# Editing a minibinder for phosphoribosyl-ATP pyrophosphatase

The target is phosphoribosyl-ATP pyrophosphatase from Lactiplantibacillus plantarum.

Target sequence: MQNMEELYELIKQRKATPKKGSYTDYLFTKGLDKILKKVGEESTEVIVAAKNPGDDELTYETADLLYHVLVLLVERGVSFDQIKQELAKREGKMSDYKDRPEIKNL

Starting binder: SNPNRAFARRVRSLLKGLVAQYKYVSPANEALLDEVYDGLEALENDEDATYQGIKALHRRFRAIMDRVSPEEDAVEDAAQ

Predicted complex (target, then binder):
């Protein structure tokens, strides 16, 4: 998986065409409350990992959190374009990430 | 002035909040979770509290929740 938008589309495809027994199917089968529990749990993993001197745990837990946030967005029907538009509004008050063609996502 | 004491308090608060989202936790797992909370509370009051002590308690929490989550699933599935 090359970037967050591609991961979002993959998760969306997995919801539309469930792979029985997969973790993603389990999350969508259990529904929003289970997904929200996972987001909270992974957020806490990131918080604890951030105090670790090494980068490996923080990297791992951050990727897990981002995956679960994308699952949440798909479950609620929030498009990745809506996220991009929100970030673009803030970029007018920070640096414009859209002028950085070498960066494909946040 | 040991920042790990404040961090232990924050972690304890976060973990209690996560567990509060669960509708079912067995008495055995509740007792194990209470041990984690007590351990974190002890670190809150320990001038020599370390990050590694907090991390170890959080690791124990994760192991307990690995049992709590499927136990809740089973209760919910049986109540369908």

All structures and outcomes here are a model's predictions, plausible but untested by experiment.

## Pro3Ser

Q: What does Pro3Ser do in binder helix 1?

A: It is predicted to be harmless, with no benefit. Proline has no lasting target contact, and serine only grazes target Lys51. Binder Arg62 trades its salt bridge with target Glu45 for one with Glu61. The starting binder remains the template, the best design so far, on which each candidate is built and judged.

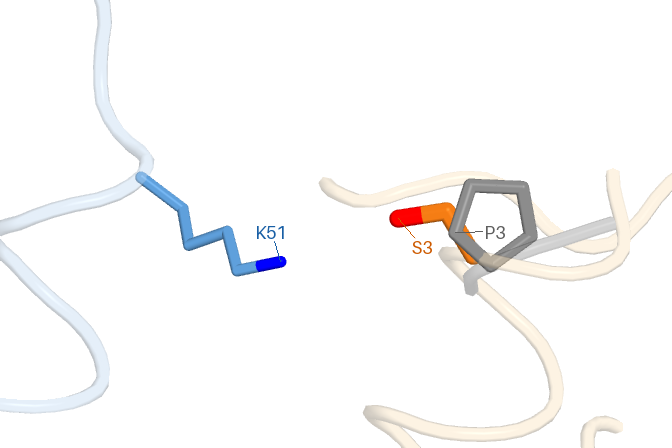
Pro3Ser near target Lys51, with the old side chain gray, the new one orange and target residues blue. Each close-up shows one of several predicted models, with close polar atoms joined by dashes; the text counts only contacts that most of the models share.

## Ser69Glu

Q: How does Ser69Glu fare in helix 3?

A: It is predicted to weaken binding greatly. A hydrogen bond to target Lys34 becomes a salt bridge, but the new carboxylate lies near target Glu41. Repulsion may explain why binder Leu18, Gln21 and Tyr22 lose packing contacts. The template stands.

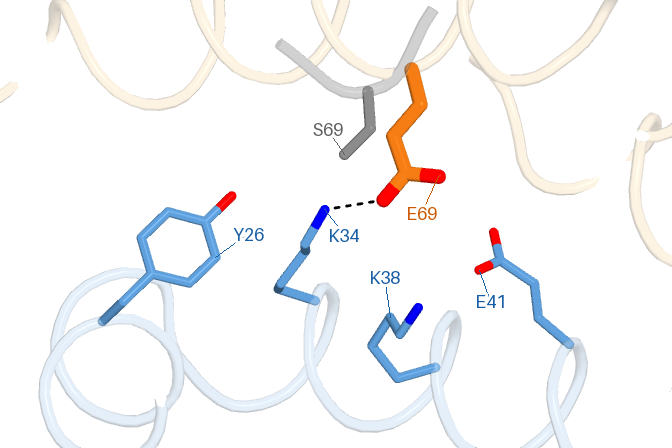
Ser69Glu with target Tyr26, Lys34, Lys38 and Glu41.

## Arg10Tyr

Q: What follows from Arg10Tyr in helix 1?

A: The calculation favors it. Arginine has no stable partner, whereas tyrosine rests against target Ile47, probably covering a hydrophobic surface. Binder Leu14 also gains contact with target Thr44. This candidate becomes the template.

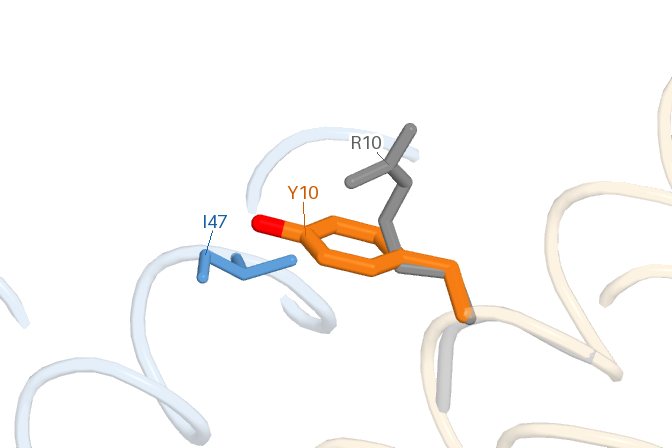
Arg10Tyr with target Ile47.

## Tyr51Gln + Glu72Tyr + Asp77Glu

Q: What happens when helix 3 takes Tyr51Gln + Glu72Tyr + Asp77Glu?

A: Binding is predicted to diminish sharply. Gln51 keeps the hydrogen bond to target Val48's backbone and adds one to Asn52, but loses the ring's packing against both. Tyr72 gives up the salt bridge to target Lys37, while Glu77 preserves the one to Lys30. Either loss could matter, and no edit is kept.

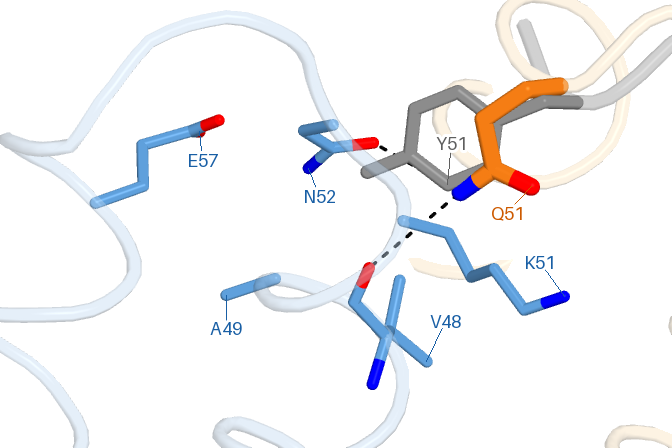
Tyr51Gln with target Val48, Lys51 and Asn52.

## Phe7Leu + Leu18Thr

Q: How does Phe7Leu + Leu18Thr fare in helix 1?

A: It is strongly disfavored by the calculation and is dropped. In the template, Phe7 covers target Ile47, Val48 and Lys51, and Leu18 lies against target Gly40, Glu41 and Thr44. Smaller side chains may fill these sites poorly, but the candidate cannot be placed reliably, so its contacts are unknown.

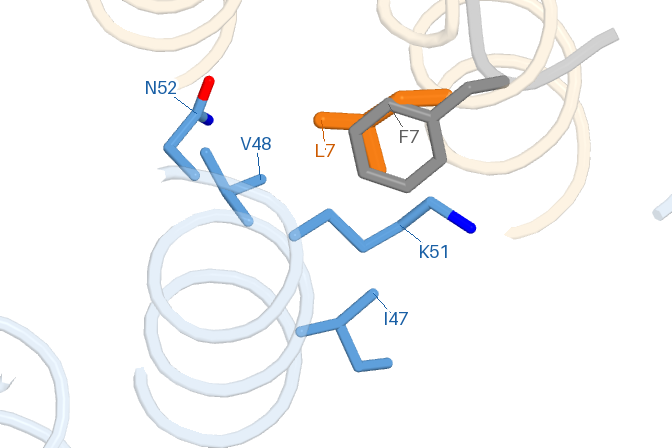
Phe7Leu with target Ile47, Val48, Lys51 and Asn52.

## Leu18Asn + Asn45Lys

Q: What is the effect of Leu18Asn + Asn45Lys, in helices 1 and 2?

A: The pair is predicted to strengthen binding. Asn18 loses leucine's contact with target Gly40, stays against Glu41 and replaces packing on Thr44 with a hydrogen bond. An amide plausibly suits this polar patch. Binder position 45 engages nothing before or after, though neither edit is tested alone. Both enter the template.

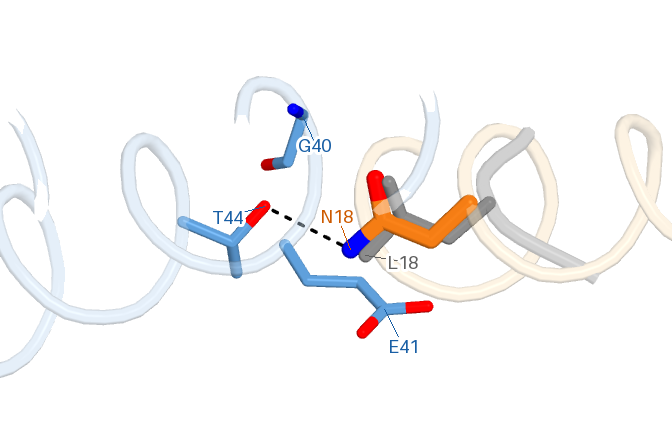
Leu18Asn with target Gly40, Glu41 and Thr44.

## Gln21Trp + Tyr51Met + Glu72Trp

Q: What comes of Gln21Trp + Tyr51Met + Glu72Trp, in helices 1 and 3?

A: The set is predicted to be very harmful. Trp21 extends its position's reach from target Lys37 to Asp33 and Leu36. However, Met51 retains only the contact with target Lys51, and Trp72 cannot form a salt bridge with target Lys37. Binder Tyr10 and Leu14 also leave target Ile47. These losses apparently outweigh the added packing, and the template stays.

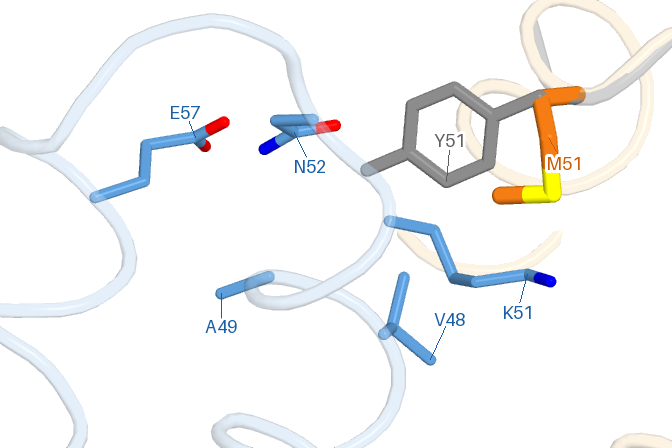
Tyr51Met with target Val48, Lys51 and Asn52.

## Asp34Glu + Ala79Glu

Q: What does Asp34Glu + Ala79Glu do in helices 2 and 3?

A: Predicted binding is essentially unchanged. Neither position holds a target contact with either side chain. Target Lys30 gains a salt bridge from binder Glu76 and loses packing from binder Asp73. Neither edit is carried forward.

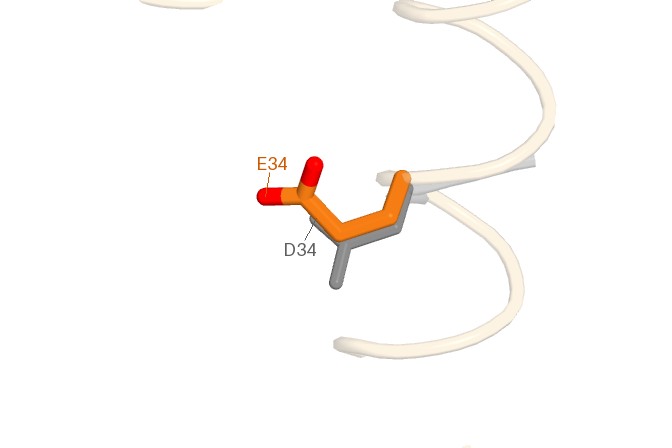
Asp34Glu, with no target residue near enough to show.

## Asn18Glu + Val19Ala + Ser69Glu

Q: How does Asn18Glu + Val19Ala + Ser69Glu fare across helices 1 and 3?

A: It is predicted to weaken binding severely. Glu18 loses the hydrogen bond to target Thr44 and brings a like charge beside Glu41. Position 19 remains out of contact, while Glu69 pairs with target Lys34 and Lys37. The binder shifts, and its Tyr22 loses the hydrogen bond to target Glu41. Repulsion is a plausible contributor. The template is retained.

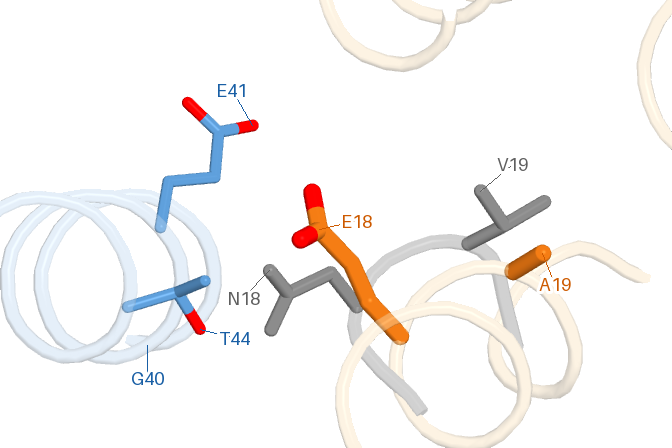
Asn18Glu + Val19Ala with target Gly40, Glu41 and Thr44.

## Tyr51Gln + His58Lys + Asp77Trp

Q: What follows from Tyr51Gln + His58Lys + Asp77Trp in helix 3?

A: The calculation heavily disfavors it. The edits remove the tyrosine ring beside target Val48, Lys51 and Asn52, the histidine against target Glu45 and Val48, and an acid paired with target Lys30. No trustworthy arrangement of the complex emerges, so the cause is unresolved. The candidate is discarded.

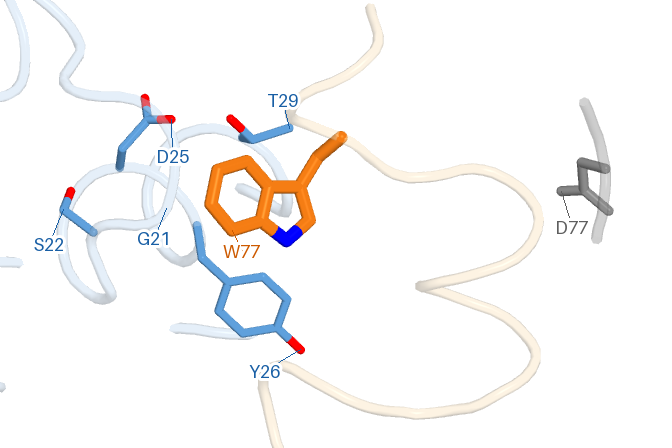
Asp77Trp, with the old binder overlaid on the new pose, near target Gly21, Ser22, Asp25, Tyr26 and Thr29.

## Val11Ile + Leu40Phe + Pro70Ala

Q: What happens with Val11Ile + Leu40Phe + Pro70Ala, one edit per helix?

A: Together they are predicted to boost binding slightly. Valine only brushes target Val48, whereas the larger isoleucine packs against it, perhaps filling a gap. Binder positions 40 and 70 have no regular partners before or after, although indirect effects are possible. Binder Glu76 gains a salt bridge to target Lys30, and binder Leu14 leaves target Ile47. All three edits join the template.

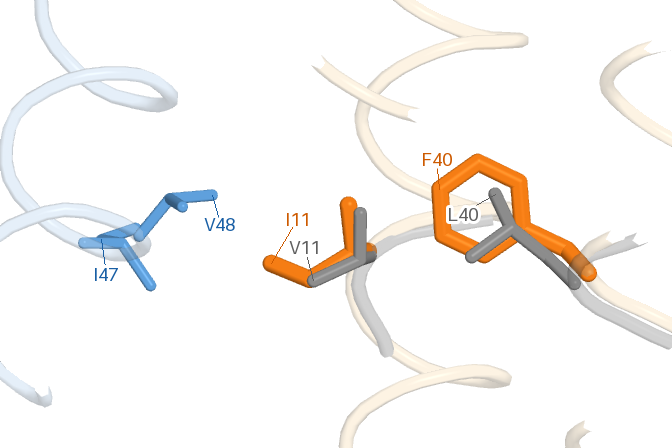
Val11Ile + Leu40Phe with target Ile47 and Val48.

## Phe7Leu

Q: What does Phe7Leu do alone in helix 1?

A: It is predicted to diminish binding. Phenylalanine spans target Ile47 and Lys51, but leucine reaches only Lys51, suggesting that the broad ring covers this patch better. Phe7 stays.

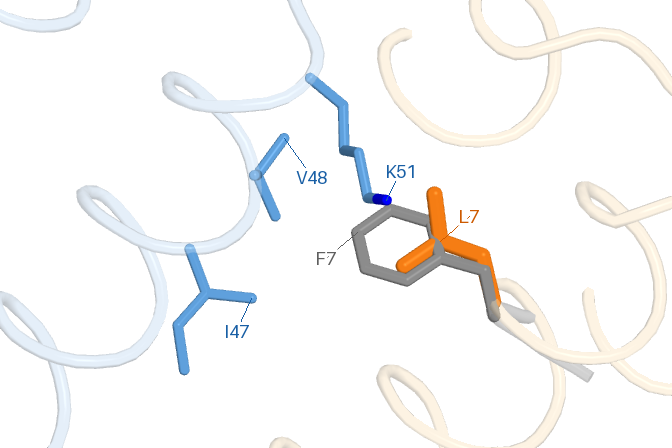
Phe7Leu with target Ile47, Val48 and Lys51.

## Tyr51Lys + Ser69Asp

Q: What is the effect of Tyr51Lys + Ser69Asp in helix 3?

A: This pair is predicted to be harmful and is not kept. The new lysine touches target Lys51 and bonds to its backbone, but lacks tyrosine's contacts with Val48 and Asn52. Asp69 replaces serine's hydrogen bond with salt bridges to target Lys34 and Lys38, which may not repay the ring's loss.

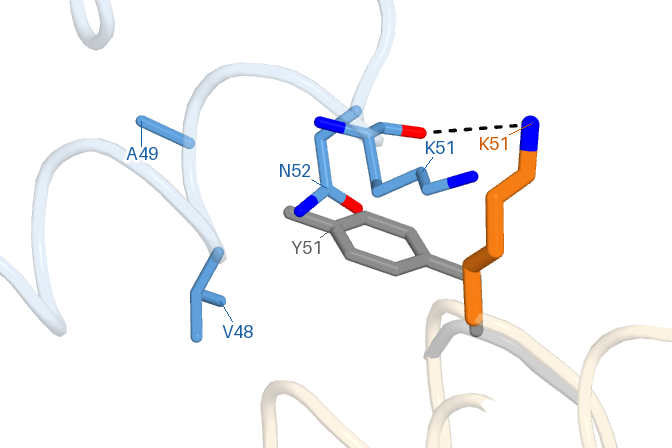
Tyr51Lys with target Val48, Ala49, Lys51 and Asn52.

## Gln21Asp + Ser69Glu

Q: What comes of Gln21Asp + Ser69Glu, in helices 1 and 3?

A: The calculation disfavors it. Asp21 still lies against target Lys37 and adds a backbone hydrogen bond with it. Glu69 bonds to target Tyr26 and pairs with Lys34 and Lys38. Binder Tyr10 loses target Ile47, but otherwise the contacts offer little explanation. The template holds.

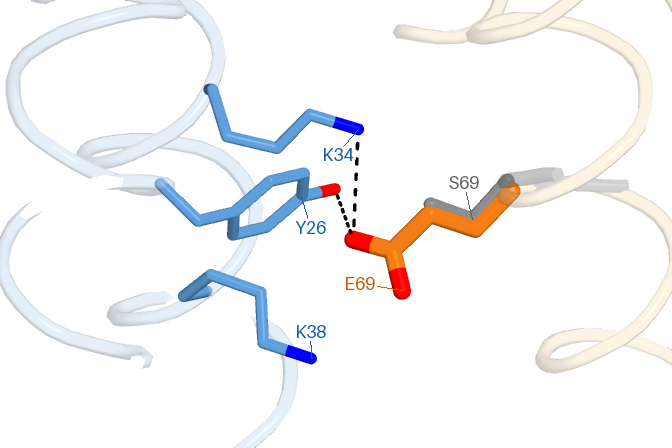
Ser69Glu in the paired candidate, with target Tyr26, Lys34 and Lys38.

## Ser69Glu on the current template

Q: How does Ser69Glu alone fare in helix 3 now?

A: It is predicted to be harmless, without a gain, so Ser69 stays. Glutamate again meets target Tyr26, Lys34 and Lys38. It avoids the close approach to target Glu41 seen on the starting binder, which may explain the milder result. The comparison also implicates Gln21Asp in the previous candidate's loss.

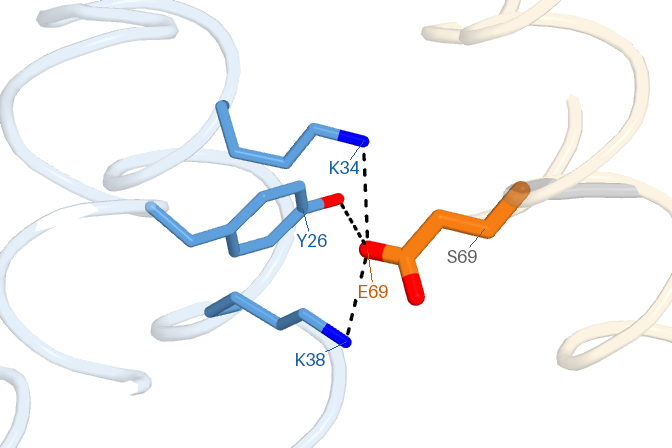
Ser69Glu with target Tyr26, Lys34 and Lys38.

## Leu14Tyr

Q: What does Leu14Tyr do in helix 1?

A: It is predicted to weaken binding. Leucine sits against target Thr44, while tyrosine moves to Ile47, which binder Tyr10 loses. The rings may compete for one surface. Binder Arg62 also gains a salt bridge to target Glu41 but nears the like-charged Lys38. Leu14 is retained.

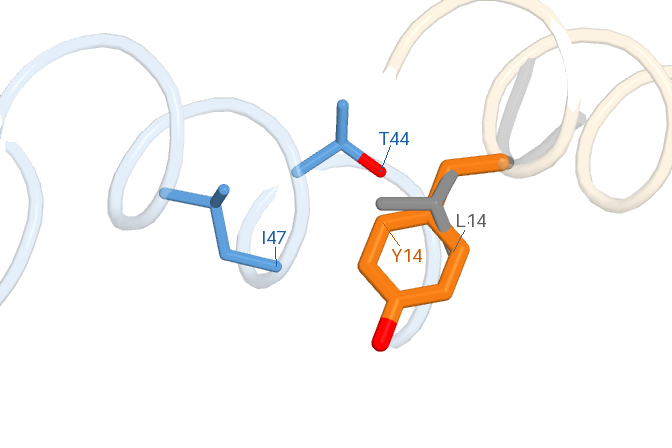
Leu14Tyr with target Thr44 and Ile47.

## Arg10Tyr + Val11Ile + Leu18Asn + Leu40Phe + Asn45Lys + Pro70Ala

The best design carries these six edits. It is strongly favored over the start by the calculation, and its interface is modelled with confidence.

Final binder: SNPNRAFARYIRSLLKGNVAQYKYVSPANEALLDEVYDGFEALEKDEDATYQGIKALHRRFRAIMDRVSAEEDAVEDAAQ

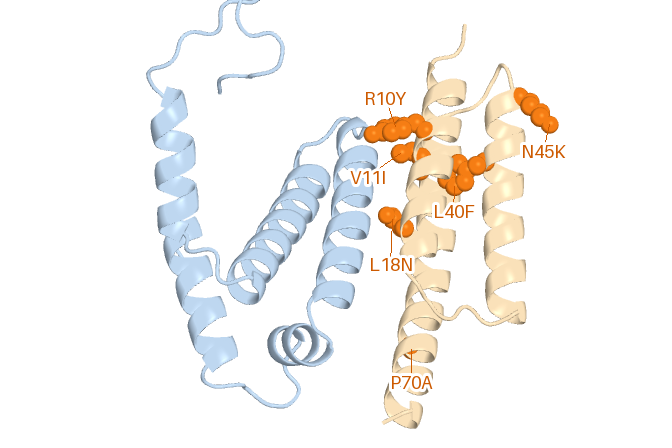
The final complex, with the target pale blue, the binder pale orange and changed side chains as orange spheres.

## What this target wants

The predictions favor hydrophobic cover around target Ile47, Val48 and Lys51, from binder rings at positions 7, 10 and 51 and perhaps isoleucine at 11. Near target Glu41 and Thr44, they favor binder Leu14 and neutral hydrogen bond donors, Asn18 and Tyr22. Binder His58 and Arg62 lie against target Glu45, and binder Lys55 pairs with target Glu57. Binder acids at 72, 73, 76 and 77 complement target Lys30, Lys34 and Lys37.

The predictions argue against shrinking binder Phe7, putting tyrosine at 14 or aspartate at 21, and placing acids near target Glu41. Every replacement of binder Tyr51 or Glu72 is disfavored too, though always alongside other edits. Serine suffices at 69, where extra salt bridges bring no predicted gain.